Side-chain swaps in a nanobody against an Ancylobacter ribbon-helix-helix protein

A lone tyrosine is the only aromatic residue at this site on the target, a ribbon-helix-helix domain-containing protein from Ancylobacter. It sits on a helix among leucines and alanines, with an asparagine-bearing helix end and loop on one side and charged residues on the other. The binder is a nanobody. All structures and binding outcomes described here are computed predictions, not measurements.

Target sequence: MAKSINKHSIMVGERKTSISLEPEFFGAIKDIARRERMPLGALAQEIDANRNSGTNLSAAIRLYVLADLQRRLEV

Starting binder sequence: EVQLVESGGGVVQPGRSLRLSCAASGFKIKWNGMSWVRQAPGKGLEWIGDINIFGSTNYNPSLKSLVTISRDDSTNTLYLQMNSLRAEDTAIYYCAKGRKFNASQLDLWGKGTLVTVSS

Modelled complex:
Amino acid sequence: MAKSINKHSIMVGERKTSISLEPEFFGAIKDIARRERMPLGALAQEIDANRNSGTNLSAAIRLYVLADLQRRLEV
Amino acid sequence: EVQLVESGGGVVQPGRSLRLSCAASGFKIKWNGMSWVRQAPGKGLEWIGDINIFGSTNYNPSLKSLVTISRDDSTNTLYLQMNSLRAEDTAIYYCAKGRKFNASQLDLWGKGTLVTVSS
Repeated sequence: MAKSINKHSIMVGERKTSISLEPEFFGAIKDIARRERMPLGALAQEIDANRNSGTNLSAAIRLYVLADLQRRLEV
Repeated sequence: EVQLVESGGGVVQPGRSLRLSCAASGFKIKWNGMSWVRQAPGKGLEWIGDINIFGSTNYNPSLKSLVTISRDDSTNTLYLQMNSLRAEDTAIYYCAKGRKFNASQLDLWGKGTLVTVSS
């Protein structure tokens, strides 16, 4: 069965926002935040501030996760 | 053998345009923040701009109207387009790789390419 996209409520800076992510991507971004020793909301805020204006936050987070994995494989 | 190699420098006349290239090997630029920095003779390093994994660019405000950063992921090459060149643009131009998704922590530099703007 295909996995559902879930809505997650997270703090982006001081505002609460909803993002739609597959459980695997939500888990992955939480793991990245833990490894970087920063709150998930702070990481999401950094991604939001740096994403392309045409890319929604959920898509930017997926790309961030992919880029993180790819960089780690290159080392 | 992770490395960056700049090219495209040389002597150009004022008012002309020039495109610099930065060929990356040993990693993919699409997964890393990338930056251009220059150093004029006798001066410190001057940040020109950067591009992040999302394709978003940031530029030094004093250069913003004169430069464009782009990348070609299929050839793993970063570009710097410079327009309306002036004598003060004479410098060694470096490309650099960020440690993460953006260029906030530069951890690999090329050897640079010299641009001389001279009549």

Residues are numbered sequentially along each chain, not by an antibody scheme. In the starting model, all three binding loops (CDRs) reach the target. In CDR1, W31 lies against target L66, A67 and Q70, N32 meets target R71, and K28 makes a backbone hydrogen bond to target E74. In CDR2, I53 and F54 cover the nonpolar patch around target L63 and Y64, while binder N52 hydrogen-bonds to the backbone of target N50. In CDR3, K100 forms a salt bridge with target E36, and F101 rests on target E46, N50 and Y64. Each trial changes the running best, which is at first the starting design.

Trial 1. Checked in silico, S56G looks like a wash. The CDR2 serine only grazes target N50, R51 and N52, whereas glycine makes a backbone hydrogen bond to target N52. The binder also shifts: its K28 and K30 gain salt bridges to target E74, while its K28 and W31 lose their backbone hydrogen bonds. These changes may offset one another, and the swap is not kept.

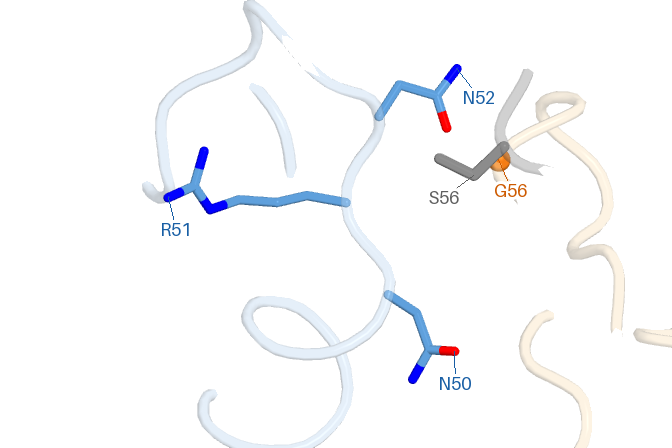
S56G beside target N50, R51 and N52, with the old side chain in gray, the new residue in orange and the target's residues in blue. Only one of the repeated predictions is pictured each time, with dashes for its possible hydrogen bonds; the text follows the consensus of the predictions, so the two can differ.

Trial 2. The predicted outcome of F101L is a loss of binding. The CDR3 phenylalanine lies against target E46, N50 and Y64, but the leucine variant cannot be placed reliably on the target, so there are no new contacts to compare. At this stage, the binder may depend on the ring's broad surface to settle into position. F101 stays.

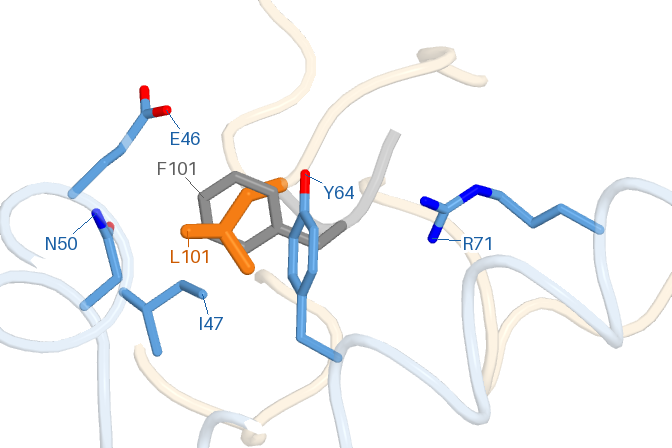
F101L with target E46, I47, N50, Y64 and R71.

Trial 3. There is reason to expect that S56K makes binding stronger. Where serine hardly reaches the target, lysine lies along target N50 and hydrogen-bonds to the backbone of target A49. Backbone carbonyls at the end of a helix are good partners for an amino group, and lysine's length probably brings one within reach. S56K joins the running best.

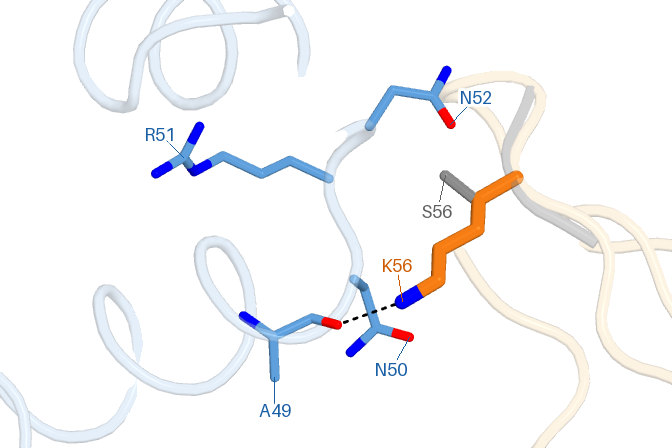
S56K with target A49, N50, R51 and N52.

Trial 4. The modeled complex suggests that binder N52H, versus the running best, loosens binding. The CDR2 asparagine hydrogen-bonds to the backbone of target N50; histidine instead leans on that residue and bonds to target E46. Binder W31 and F54 also lose their backbone hydrogen bonds, and binder K97 comes near the like-charged target R71. The bulkier ring seems to cost more than its new bond returns, and it is dropped.

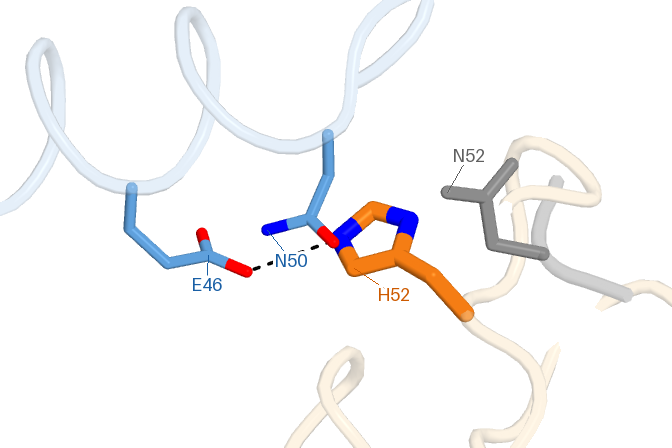
Binder N52H with target E46 and N50.

Trial 5. The F54V variant is predicted to bind far less tightly than the running best. This CDR2 phenylalanine touches target N50, R51, A60, L63 and Y64 and makes a backbone hydrogen bond to target N52. With valine, no dependable arrangement of the complex emerges. A short, branched side chain probably cannot fill the space between the target's loop and helix, so F54 stays.

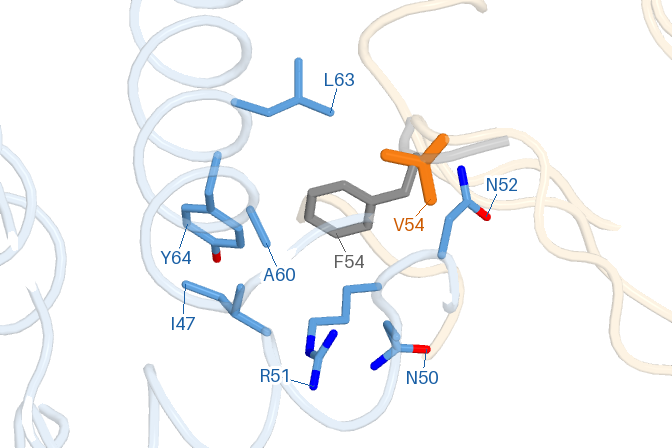
F54V with target I47, N50, R51, N52, A60, L63 and Y64.

Trial 6. The computed effect of G55S on binding is neutral. Glycine and serine alike make only glancing contact with target N52 from this CDR2 position. There appears to be room for a side chain, but the added hydroxyl finds no partner on the target. The running best keeps G55.

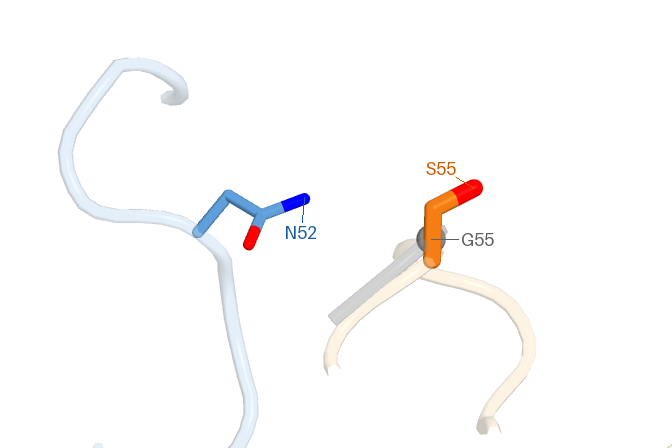
G55S beside target N52.

Trial 7. In silico, N32Y looks like an upgrade. The CDR1 asparagine rests against target R71, and tyrosine keeps that contact while adding a hydrogen bond to target E74. An aromatic ring is a good surface for arginine to lie on, and the hydroxyl at its tip can donate to a carboxylate. That combination plausibly explains the gain, and N32Y is carried forward alongside S56K.

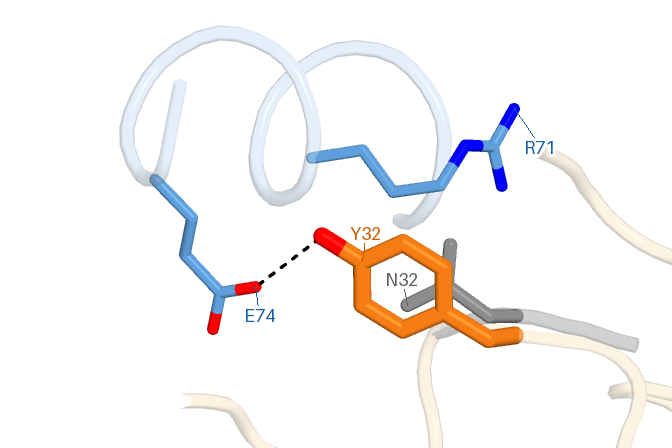
N32Y with target R71 and E74.

Trial 8. The predicted outcome of F27R is a gain in binding. Phenylalanine at this CDR1 position only brushes target E74, whereas arginine settles against it. No salt bridge appears in the model, but a long, positively charged side chain is probably a better neighbor for glutamate than a nonpolar ring is. The running best now carries F27R+N32Y+S56K.

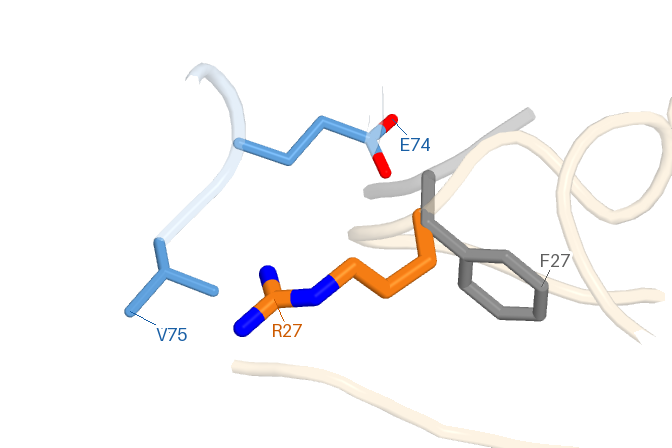
F27R with target E74 and V75.

Trial 9. W31S can be expected to make binding weaker. The CDR1 tryptophan spans target L66, A67 and Q70. Serine keeps the contact with A67 and the backbone hydrogen bond to target R71, and it bonds to Q70, but it no longer covers L66. Although binder I53 gains contact with target Y64 and A67, the new interactions apparently do not replace the large ring. W31 stays.

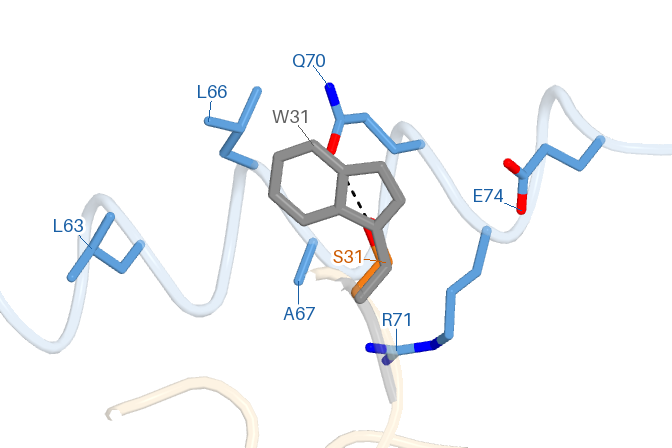
W31S with target L63, L66, A67, Q70, R71 and E74.

Trial 10. The modeled complex suggests that G55N does not change binding. Asparagine skims target N52 just as glycine does, and its amide makes no hydrogen bond to the target. Taken with the serine result, this suggests a position on the rim of the interface, where small polar groups matter little. The swap is not kept.

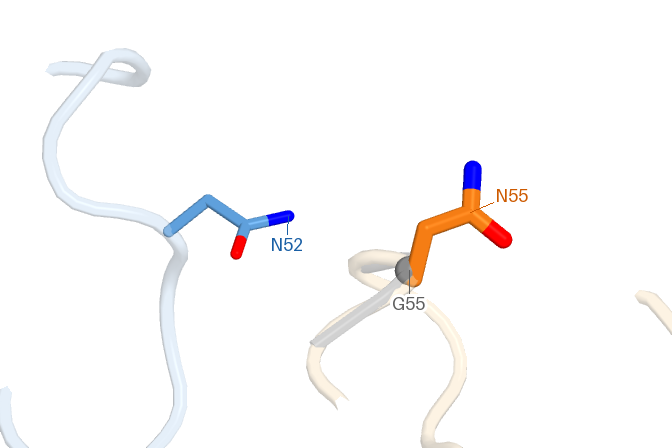
G55N beside target N52.

Trial 11. Binder N52H, now tried with R27 and Y32 present, is predicted to bind far less tightly than the running best. Histidine again touches target N50 without asparagine's hydrogen bond to its backbone, and this time it makes no bond to target E46. Binder R27 gains a bond to the backbone of target E74, and binder K100 presses against target E36, but these do not appear to compensate. The asparagine stays.

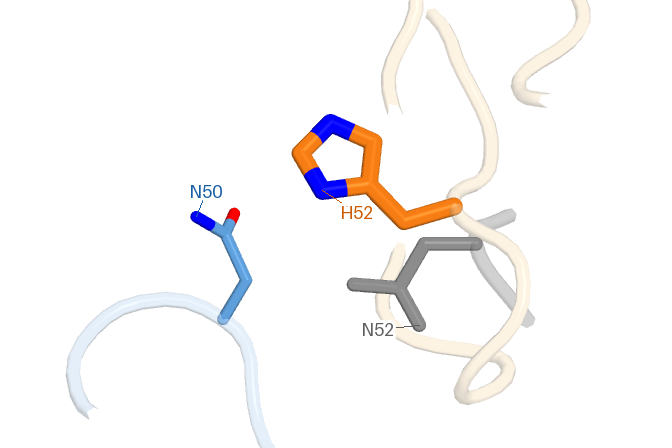
Binder N52H beside target N50.

Trial 12. The predicted effect of R99Q on binding is neutral. Both residues at this CDR3 position make only marginal contact with target R71. Removing a positive charge near another can relieve repulsion, but these side chains may be too far apart or too exposed to water for it to matter. The running best keeps R99.

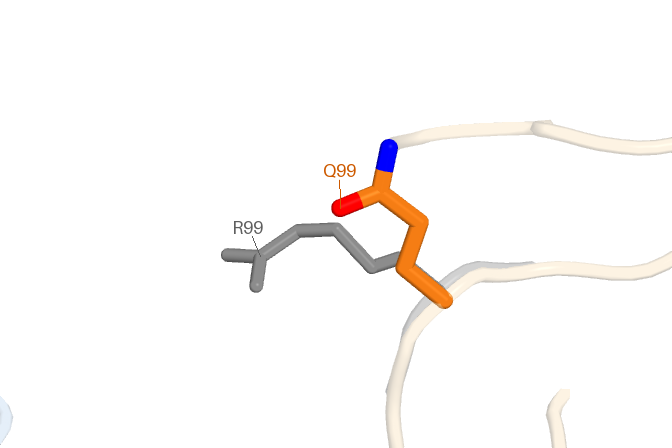
The R99Q swap in the binder, with no target residue near enough to be drawn.

Trial 13. Checked in silico on the current running best, F101L looks like a wash. Leucine meets the same target residues as phenylalanine: E46, N50 and Y64. Nearby contacts are traded. Binder I53 replaces F54 against target Y64, binder N102 bonds to target N50 as binder K56 loses its packing there, and binder K100 meets target R71. The contrast with trial 2 suggests that the swaps adopted since then make the ring less necessary. With no gain predicted, F101 stays.

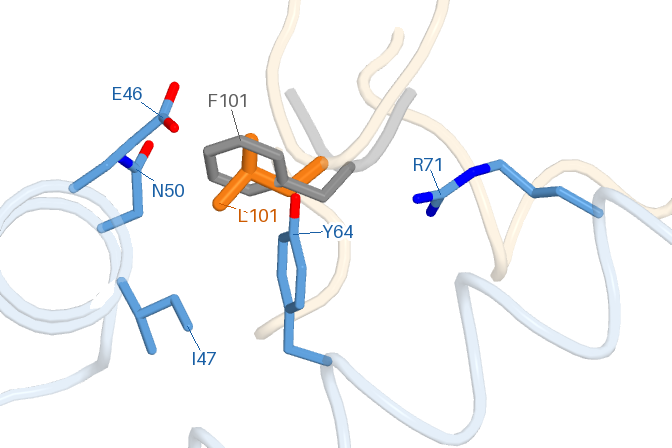
F101L among target E46, I47, N50, Y64 and R71.

Trial 14. The computed outcome of Y32T is a loss of binding. Threonine still touches target R71, but tyrosine's hydrogen bond to target E74 is gone, and a new contact between binder I53 and target A67 does not make up for it. Like the original asparagine, threonine is polar but probably too short to reach the glutamate. Y32 is retained.

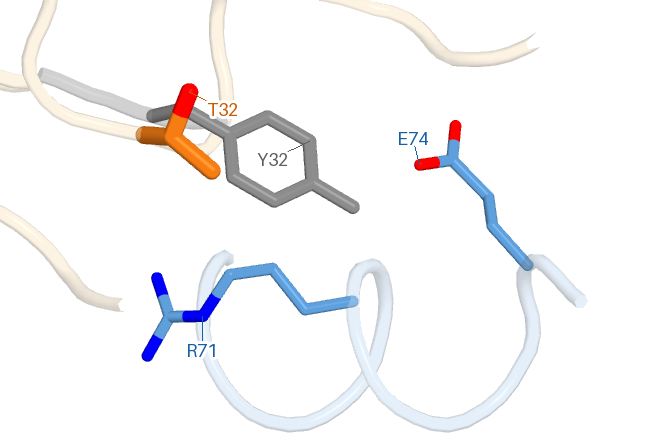
Y32T with target R71 and E74.

Trial 15. There is reason to expect that W31K makes binding much weaker. Tryptophan covers target L66, A67 and Q70, while the lysine variant yields no trustworthy placement from which to read contacts. One plausible cause is that a flat, largely nonpolar ring gives way to a flexible chain whose positive charge would lie near target R71. The swap is dropped.

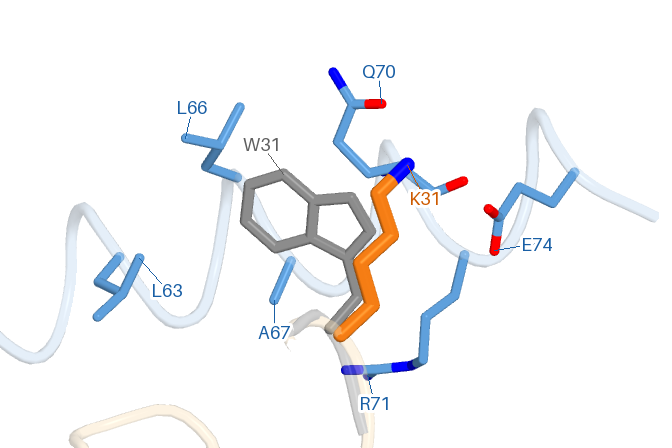
W31K laid onto the earlier design's pose, with target L63, L66, A67, Q70, R71 and E74.

Trial 16. The modeled complex suggests that W31H loosens binding greatly. Histidine keeps the backbone hydrogen bond to target R71 and lies against target Q70 and R71, but it gives up the nonpolar L66 and A67. A smaller, more polar ring seems unable to stand in for tryptophan. Size alone does not set the order, since serine fares less badly, perhaps because it retains target A67 and bonds to Q70. W31 stays.

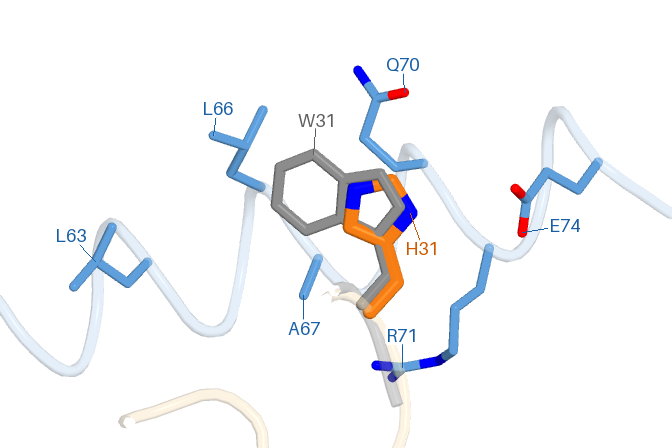
W31H with target L63, L66, A67, Q70, R71 and E74.

Trial 17. The binder's N52R variant is predicted to bind far less tightly than the running best. Arginine still hydrogen-bonds to target N50, but no longer to its backbone. Binder N102 gains a bond to target E46, while binder F54 loses contact with target N50, R51 and A60. The long side chain probably disturbs the seating of that nearby ring, so the cost spreads beyond the swapped position. The asparagine is kept.

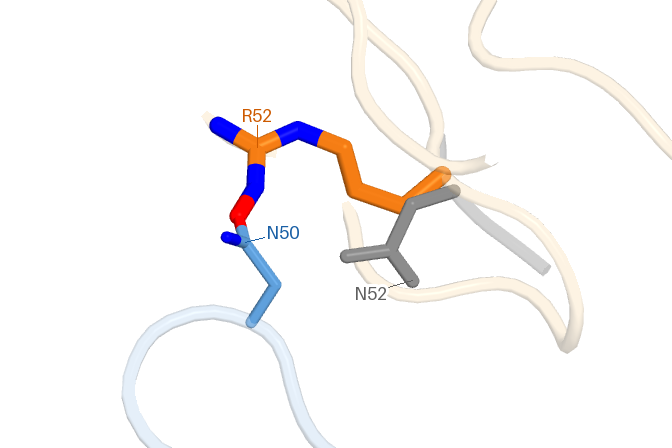
Binder N52R beside target N50.

Trial 18. The computed effect of Y32E on binding is strongly detrimental. Glutamate still lies against target R71, but it puts a negative charge near target E74, where tyrosine offers a hydrogen bond. Binder K100 also switches its salt bridge from target E36 to E46, and binder F54 leaves target Y64. Repulsion added to a lost bond would explain why glutamate fares worse than threonine. Y32 stays.

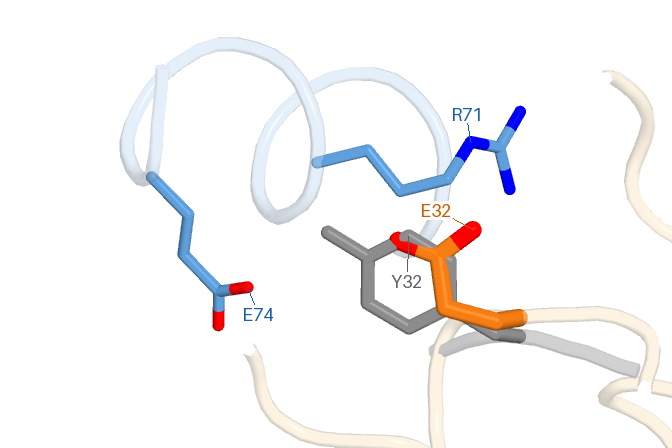
Y32E with target R71 and E74.

Trial 19. In silico, I53F looks like a downgrade. In the running best, this CDR2 isoleucine sits only lightly against target L63, Y64 and A67. Phenylalanine makes fuller contact with L63 and A67, and hydrogen bonds appear elsewhere to target N50 and E46, but binder F54 loses target Y64. Crowding between the adjacent rings is possible, though the contacts do not clearly explain the result. I53 stays.

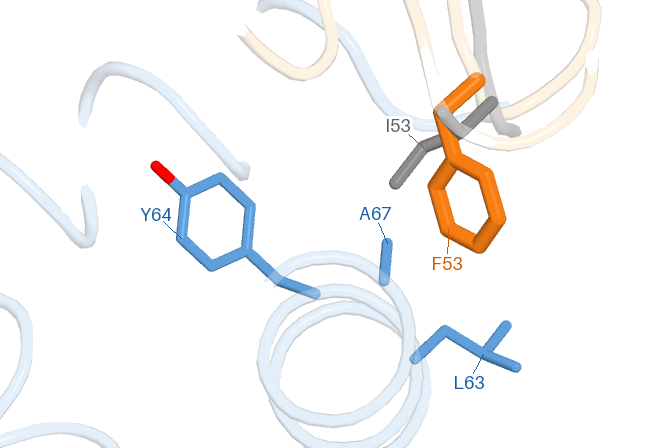
I53F with target L63, Y64 and A67.

The best design overall is F27R+N32Y+S56K. It is predicted to bind far better than the starting design, and its interface is modeled with confidence.

Final binder sequence: EVQLVESGGGVVQPGRSLRLSCAASGRKIKWYGMSWVRQAPGKGLEWIGDINIFGKTNYNPSLKSLVTISRDDSTNTLYLQMNSLRAEDTAIYYCAKGRKFNASQLDLWGKGTLVTVSS

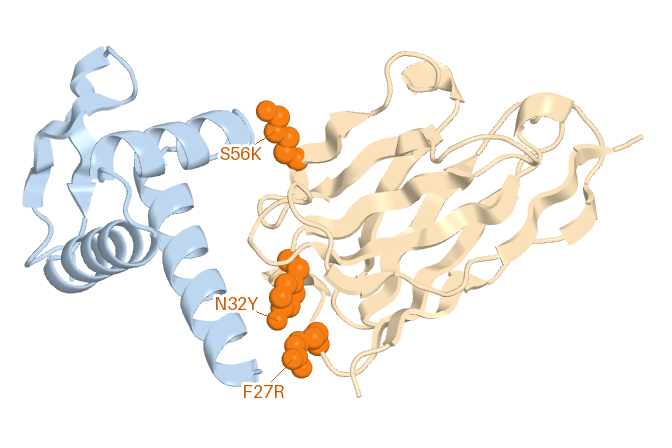
The whole final complex, with the target in pale blue, the binder in pale orange and the side chains of F27R+N32Y+S56K as orange spheres.

Against this target, the predictions favor a binder anchored by large aromatic side chains: W31 across target L66, A67 and Q70, and F54 between target N50 and R51 on one side and A60, L63 and Y64 on the other. They also favor a compact asparagine at binder position 52, bonded to the backbone of target N50.

Around that core, they favor side chains long enough to reach polar partners. Tyrosine at 32 engages target R71 and E74, arginine at 27 lies against target E74, and lysine at 56 reaches the backbone of target A49. Binder K28 and K100 contact target E74 and E36, respectively, though no swap tests them. Position 101 takes phenylalanine, with leucine comparable only in the improved binder, and positions 55 and 99 tolerate the swaps tried without benefit.

The predictions disfavor smaller or charged replacements for W31, valine at 54, bulkier residues at binder positions 52 and 53, and a short or, especially, acidic side chain at 32. An added hydrogen bond is not enough by itself: the favored swaps add contact at the edges while leaving the aromatic anchors in place.